Side-chain swaps in a minibinder against FliS

The target is the flagellar secretion chaperone FliS, from Bacillaceae.

Target sequence: MEFLTEEAVYKKTPQQLTALLYEGLINSLEEAIASTKKGDYIHANKRLQKANDILRRLGVGLKYDAGIIAHQLDALYNYMAERLIDANVKKDVAMMEEVLTIAKDIANAWNEALKKQPTTNVAAKKAAAYEQFIMTE

Starting binder sequence: SKSRWIRKFRKELKEAKKEEETYKKKKKKASGGDEEDEEEIEFQLLIFAIFITAIERILEKLAKQ

Structure prediction before any mutation:
């Protein structure tokens, strides 16, 4: 999901917007792995740069969506970004797959939490600020 | 570098579990007092439980490598 409509972003909580970023991260990693296996390193590099940009945006978004677990998520996003830089230099599919597995685990846990989330007015206010952040590059 | 990340994640997990216990106490007080949004406390507790489990699984994978 590489594009976000203004309407879709406006109606989502910060936690729902983070879930969309996880989906984009997973898609970018899957494309990078497939491209690397084909030897298309130019496309793989572009997808890994996108993945790292999404990880950076996830880190910036922690003040809007994570509450007090932000330190743990920040450490994890930094680890994943470091691994992807090294994987891109080495063209190492196994390192990319390690990051993909972590991303899927986090996304699954996040989505399970969202299913149990009650509605909050605070989330709506923070979503408006977060929308401005994620709609710019 | 893998050992550094395992140590970092173990530290972060320990801190997350400590904060989770603090929020469980806040939930008890919120039933009798109104200093924080009870709904937000419950959401944070759900996030802690699920995310702590996810971090533990990641740590197990890293330790086996």
């Amino acid at each position: 999901m590489e594009f976000l409509t203004e309407e879709a972003v406006y109606k989502k909580t910060p936690q729902q917007l983070t879930a969309l970023l996880y989906e984009g991260l997973i898609n970018s990693l899957e494309e990078a792995i497939a491209s690397t296996k084909k030897g298309d390193y130019i496309h793989a590099n572009k997808r890994l740069q996108k993945a790292n940009d999404i990880l950076r945006r996830l880190g910036v978004g922690l003040k809007y969506d994570a509450g007090i677990i932000a330190h743990q998520l920040d450490a994890l996003y930094n680890y994943m970004a470091e691994r992807l830089i090294d994987a891109n230099v080495k063209k190492d599919v196994a390192m990319m797959e390690e990051v993909l597995t972590i991303a899927k685990d986090i996304a699954n846990a996040w989505n399970e939490a969202l299913k149990k989330q009650p509605t909050t007015n605070v989330a709506a206010k923070k979503a408006a600020a977060y929308e401005q952040f994620i709609m710019t590059e | 570098s893998k050992s550094r990340w395992i140590r970092k994640f173990r530290k972060e997990l320990k801190e997350a579990k400590k904060e989770e216990e603090t929020y469980k106490k806040k939930k008890k007080k919120a039933s009798g007092g109104d200093e924080e949004d009870e709904e937000e406390i419950e959401f944070q507790l759900l996030i802690f439980a699920i995310f702590i489990t996810a971090i533990e699984r990641i740590l197990e994978k890293l330790a086996k490598q």

Every structure here is a computer model, and every binding outcome is a prediction from such models, not a measurement.

The first variant swaps Y to K at position 23 of the binder's first helix. Against the baseline, meaning the best design so far, the predicted call is far worse. Y23 rests against the target's I68, and with lysine the model finds no reliable binding arrangement. A charged chain is probably a poor substitute for a ring covering that hydrophobic residue.

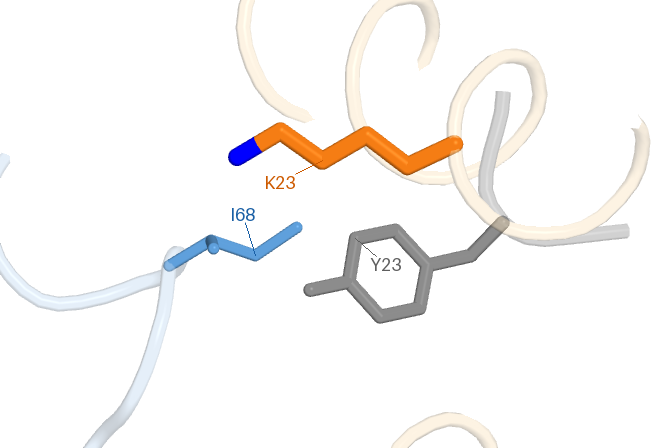
Y to K at position 23 near I68, overlaid on the earlier pose, with the old side chain gray, the new one orange and the target blue. Here and below, any dashes link polar atoms that lie close in one sampled model; a bond that most other predictions lack is treated as absent in the text.

Swapped into the baseline together, W to E at position 5 and L to F at position 62 are predicted to impair binding. W5 lies against the target's N78, Y79 and E82 and hydrogen bonds to E82, while L62 only grazes Y79 and E98. The variant has no dependable pose. Glutamate may repel E82, but neither swap is tested alone.

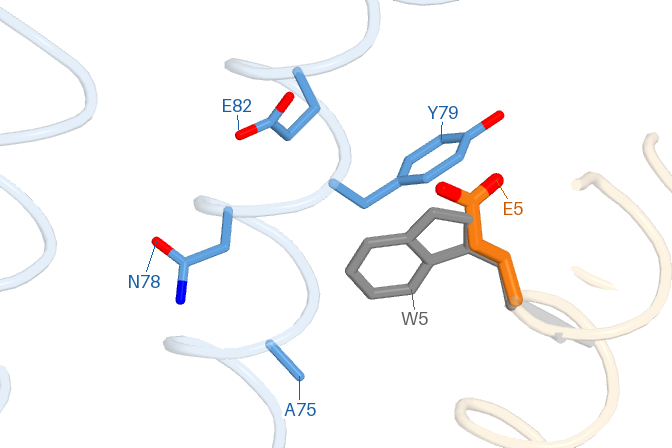
W to E at position 5, with target residues A75, N78, Y79 and E82.

With F to W at position 9, the modeled interaction suffers. F9 nestles against the target's A75, L76 and Y79, and the tryptophan variant cannot be placed with confidence. The larger ring may not fit there.

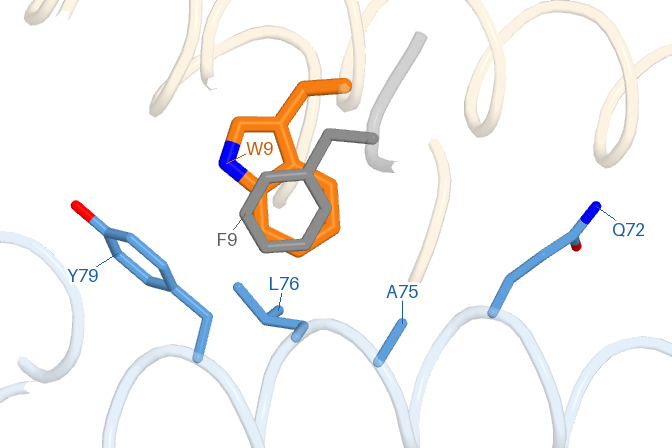
F to W at position 9, with target residues Q72, A75, L76 and Y79.

For E to G at position 39 plus I to F at position 55, both in the second helix, the predicted call is far better. Position 39 trades contact with the target's P118 for a backbone hydrogen bond to Q117. I55 has no steady partner, whereas F55 reaches the target's I69, Q72, L73 and L76. Covering this largely hydrophobic patch plausibly helps, though the credit belongs to the pair. Both swaps enter the baseline.

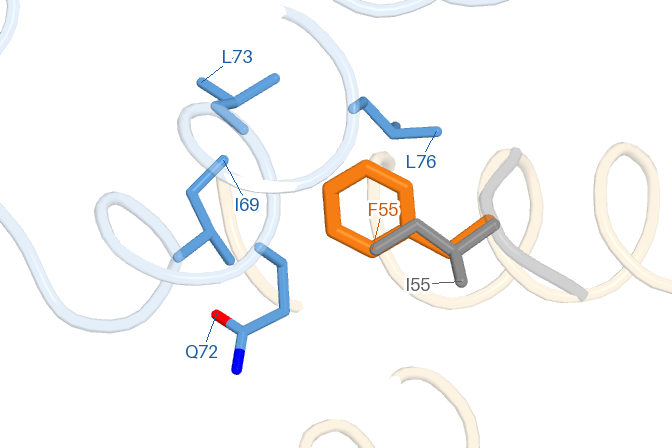
I to F at position 55, with target residues I69, Q72, L73 and L76.

The swap of L to Y at position 13 is expected to weaken binding. L13 brushes the target's Q72, while tyrosine finds no lasting contact and the binder shifts. The extra bulk may disturb how the first helix sits.

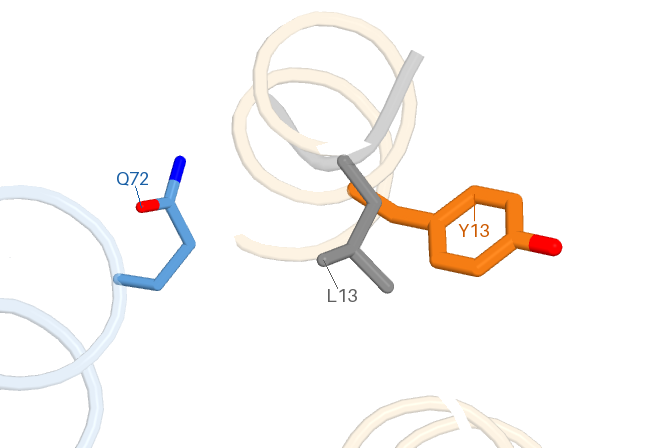
L to Y at position 13, with the target's Q72.

The predicted interaction suffers greatly with Q to T at position 44 and F to L at position 55. Position 44 skims the target's I68 before and after. L55, however, gives up the ring's broad contact and only grazes the target's L76, and the pose moves. This fits a need for a large hydrophobic group at 55, although T44 may contribute.

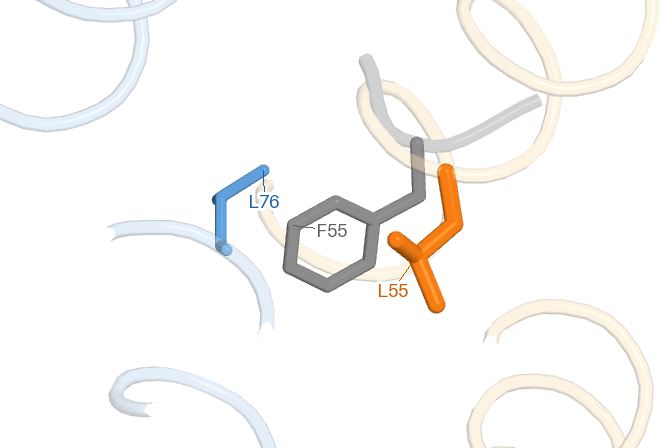
F to L at position 55 beside the target's L76, with the old binder overlaid on the new pose.

Next come E to Q at position 42 and I to N at position 58, and the predicted call is far worse. Position 42 loses a faint contact with the target's Q117. I58 sits against the target's L76, I102 and D105, but asparagine keeps only I102 as the binder shifts. A polar amide among greasy side chains is the likelier culprit, though the swaps are not separated.

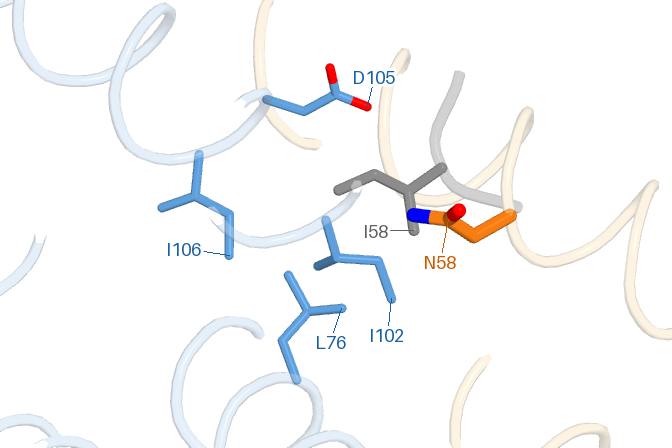
I to N at position 58, with target residues L76, I102, D105 and I106.

Swapped into the baseline, I to M at position 47 boosts predicted binding. Isoleucine touches the target's I69, and methionine extends to L73 as well. Its longer, flexible chain seems to suit this hydrophobic surface. The pose also adjusts, with the binder's R4 forming a salt bridge and W5 a hydrogen bond to the target's E82. M47 is carried forward.

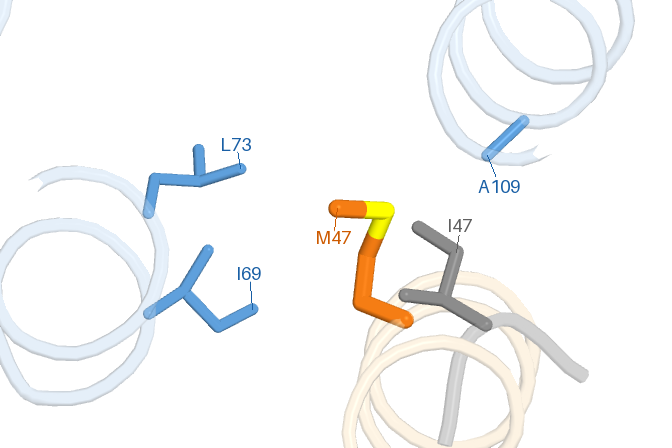
I to M at position 47 with target residues I69, L73 and A109, the old binder overlaid on the new pose.

The modeled interaction benefits from L to I at position 46. Leucine meets the target's A109 and E112, and isoleucine adds A113 and K116, while the binder's M47 now reaches A109. The two side chains are isomers, so the gain probably comes from shape. I46 joins the baseline.

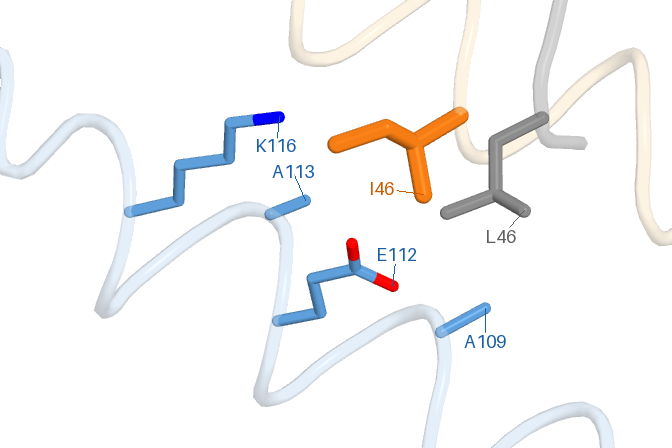
L to I at position 46, with target residues A109, E112, A113 and K116.

For F to Y at position 51, the predicted call is far worse. F51 presses on the target's I69, Q72, L73 and L76. Tyrosine leaves Q72 and L76 for I106, A109 and W110, hydrogen bonding to the backbone of I106 and W110. The pose shifts, and the binder's F43 and I46 lose contacts. Accommodating the hydroxyl apparently costs more than its hydrogen bonds repay.

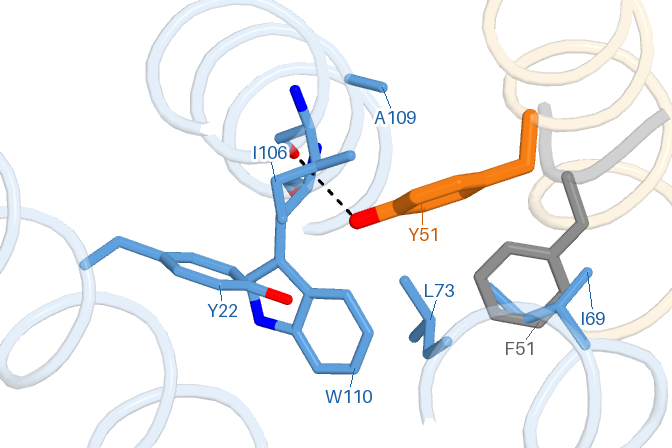
F to Y at position 51 with target residues including I69, L73, I106 and W110, the old binder overlaid on the new pose.

Changing R to E at position 57 is predicted to impair binding severely. R57 forms a salt bridge with the target's D105. Glutamate makes no stable contact, and the binder moves, loosening F43 and I46. Repulsion between the new negative charge and D105 is a plausible cause.

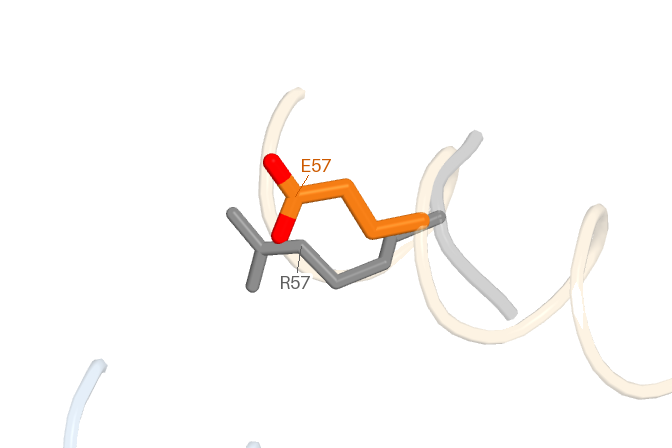
R to E at position 57, with the old binder overlaid on the new pose and no target residue near enough to draw.

The predicted interaction is essentially unaffected by E to A at position 40. Glutamate has no regular partner, and alanine merely brushes the target's K116 and Q117, so little seems to be at stake. The baseline keeps E40.

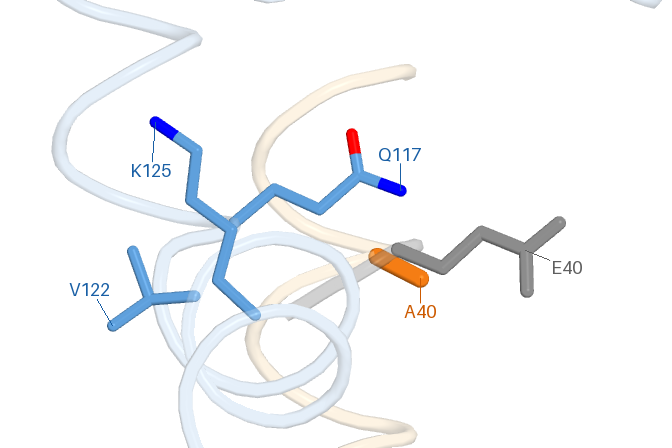
E to A at position 40, with target residues Q117, V122 and K125.

With F to H at position 48 and I to F at position 58, the predicted call is worse. F48 contacts the target's I69 and Q72, whereas histidine contacts I68 and I69. Position 58 now lies against the target's Y79 and I102, and phenylalanine adds L76. Yet the pose shifts, and the binder's F43 and I46 lose packing. Either polarity at 48 or bulk at 58 could be responsible.

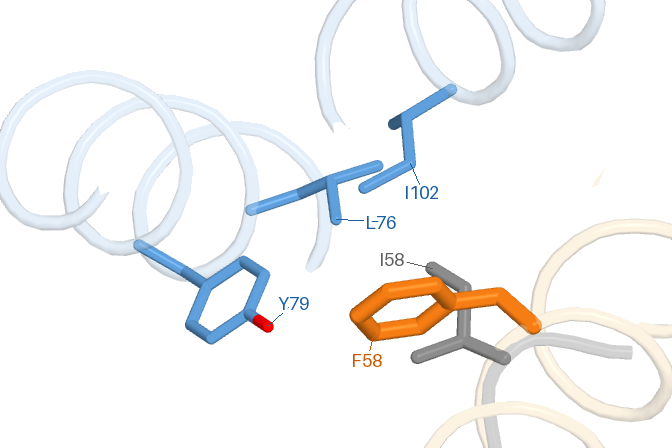
I to F at position 58 with target residues L76, Y79 and I102, the old binder overlaid on the new pose.

Introduced together, F to K at position 55 and I to Y at position 58 are expected to weaken binding sharply. In the baseline, F55 covers the target's Q72 and L76, and I58 meets Y79 and I102. The variant yields no trustworthy pose. A charge against L76 and a bulky ring at 58 may both be unwelcome.

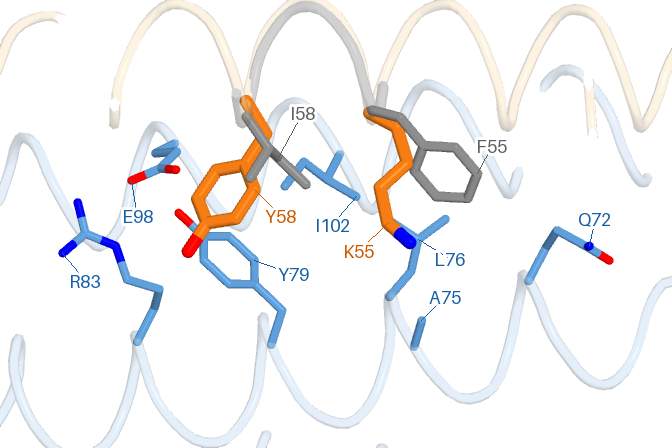
F to K at position 55 and I to Y at position 58, overlaid on the earlier pose, with target residues including Q72, L76, Y79 and I102.

The modeled interaction suffers with F to Y at position 43. F43 tucks against the target's W110, A113 and L114. Tyrosine instead hydrogen bonds to the backbone of A113 and lies along K116, Q117 and P118, and the binder shifts. As at position 51, a hydroxyl appears to draw the ring away from a hydrophobic seat.

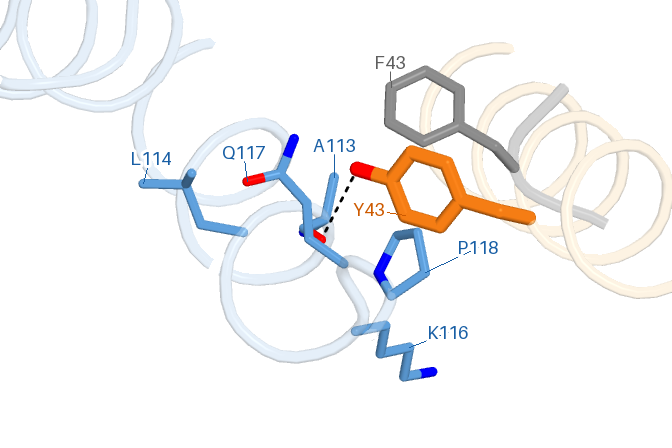
F to Y at position 43 with target residues A113, L114, K116, Q117 and P118, the old binder overlaid on the new pose.

For E to S at position 15, the predicted call is no real difference. Glutamate skims the target's H71 and Q72, and serine skims only Q72. Such glancing contacts probably contribute little, and E15 stays.

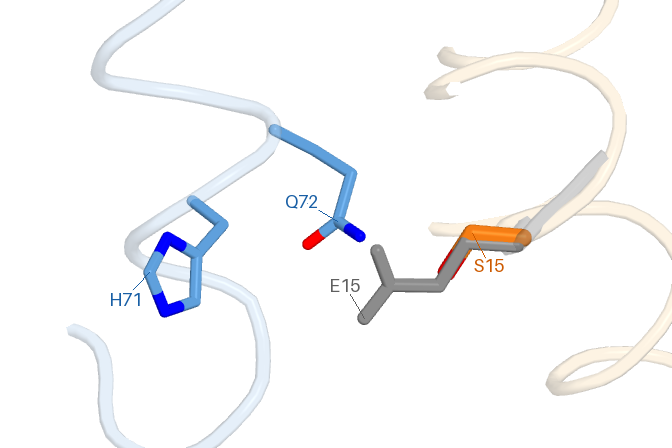
E to S at position 15, with target residues H71 and Q72.

Swapped into the baseline, W to H at position 5 impairs predicted binding. Histidine keeps tryptophan's contacts with the target's N78, Y79 and E82, including the hydrogen bond, so the local partners do not explain the result. The smaller ring may anchor less well, since the pose shifts and the binder's F9 and F43 lose packing.

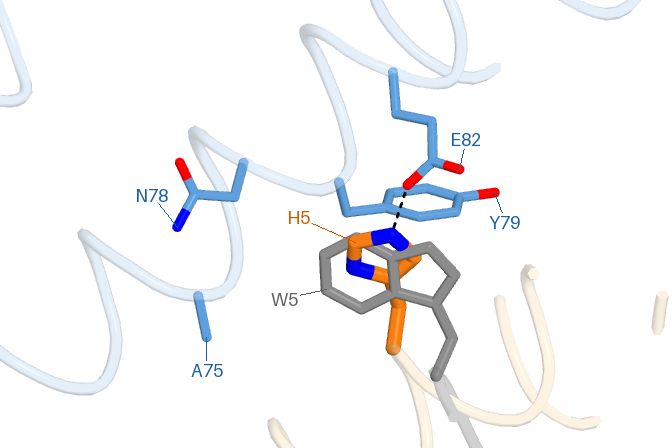
W to H at position 5, with target residues A75, N78, Y79 and E82.

The computed interaction is about the same with R to Q at position 57. The salt bridge to the target's D105 gives way to light contact with T101 and D105. This suggests that the bridge is dispensable, and that glutamate's trouble here comes from its negative charge. The baseline retains R57.

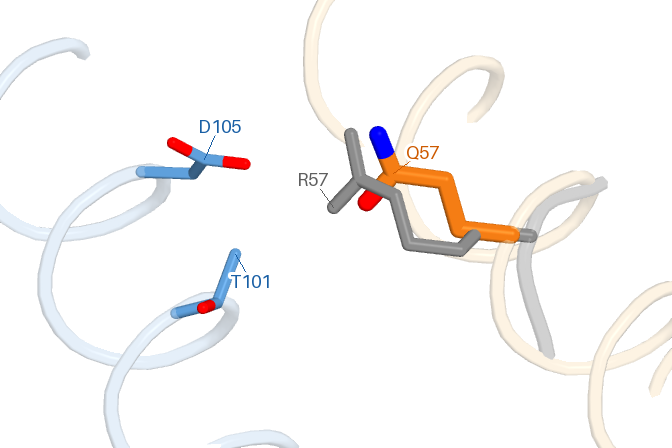
R to Q at position 57, with target residues T101 and D105.

For R to N at position 4, the predicted call is little difference. Arginine's salt bridge to the target's E82 disappears, and asparagine finds no steady replacement. Exposed ion pairs often add little because water competes for both charges, which may apply here. R4 stays.

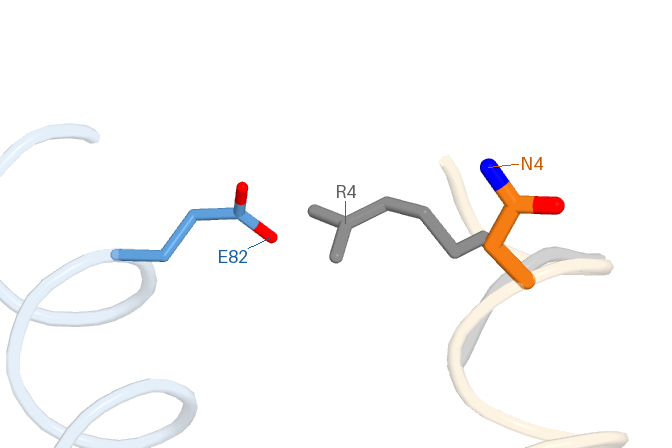
R to N at position 4, with the target's E82.

The best design overall carries E to G at position 39, L to I at position 46, I to M at position 47 and I to F at position 55. It is predicted to bind far better than the start, with a confidently modeled interface.

Final binder sequence: SKSRWIRKFRKELKEAKKEEETYKKKKKKASGGDEEDEGEIEFQLIMFAIFITAFERILEKLAKQ

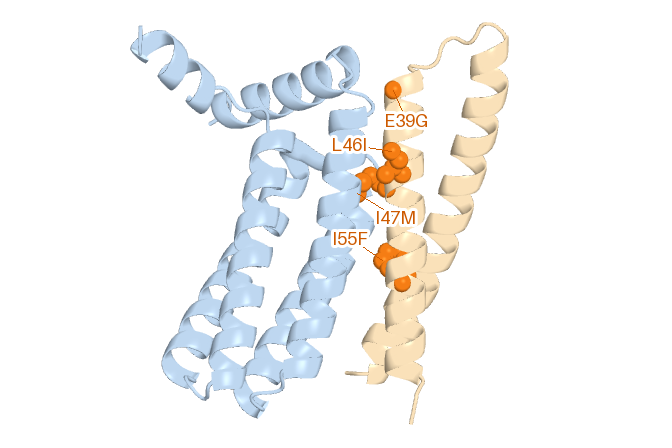
The whole final complex, with the target pale blue, the binder pale orange and the side chains that differ from the start as orange spheres.

The predictions favor a binder that covers the hydrophobic faces of the target's helices with closely fitting nonpolar side chains. Around the target's I69, Q72, L73 and L76, they favor phenylalanine at binder position 51 and flexible methionine at 47, as well as phenylalanine at 55, though that position is only tested in pairs. Along the target's A109 to K116, they favor phenylalanine at 43 and isoleucine at 46. The binder's F48 and I58 are worth keeping, with the caveat that their replacements also come only in paired swaps.

On the binder's first helix, the models prefer aromatic rings of the right size: W5 against the target's N78, Y79 and E82, F9 against A75, L76 and Y79, and Y23 over I68. They disfavor tyrosine at binder positions 13, 43 and 51, tryptophan at 9, histidine at 5, lysine at 23, and a negative charge at 57 near the target's D105. The salt bridges from binder positions 4 and 57 each appear optional, and positions 15 and 40 tolerate smaller side chains.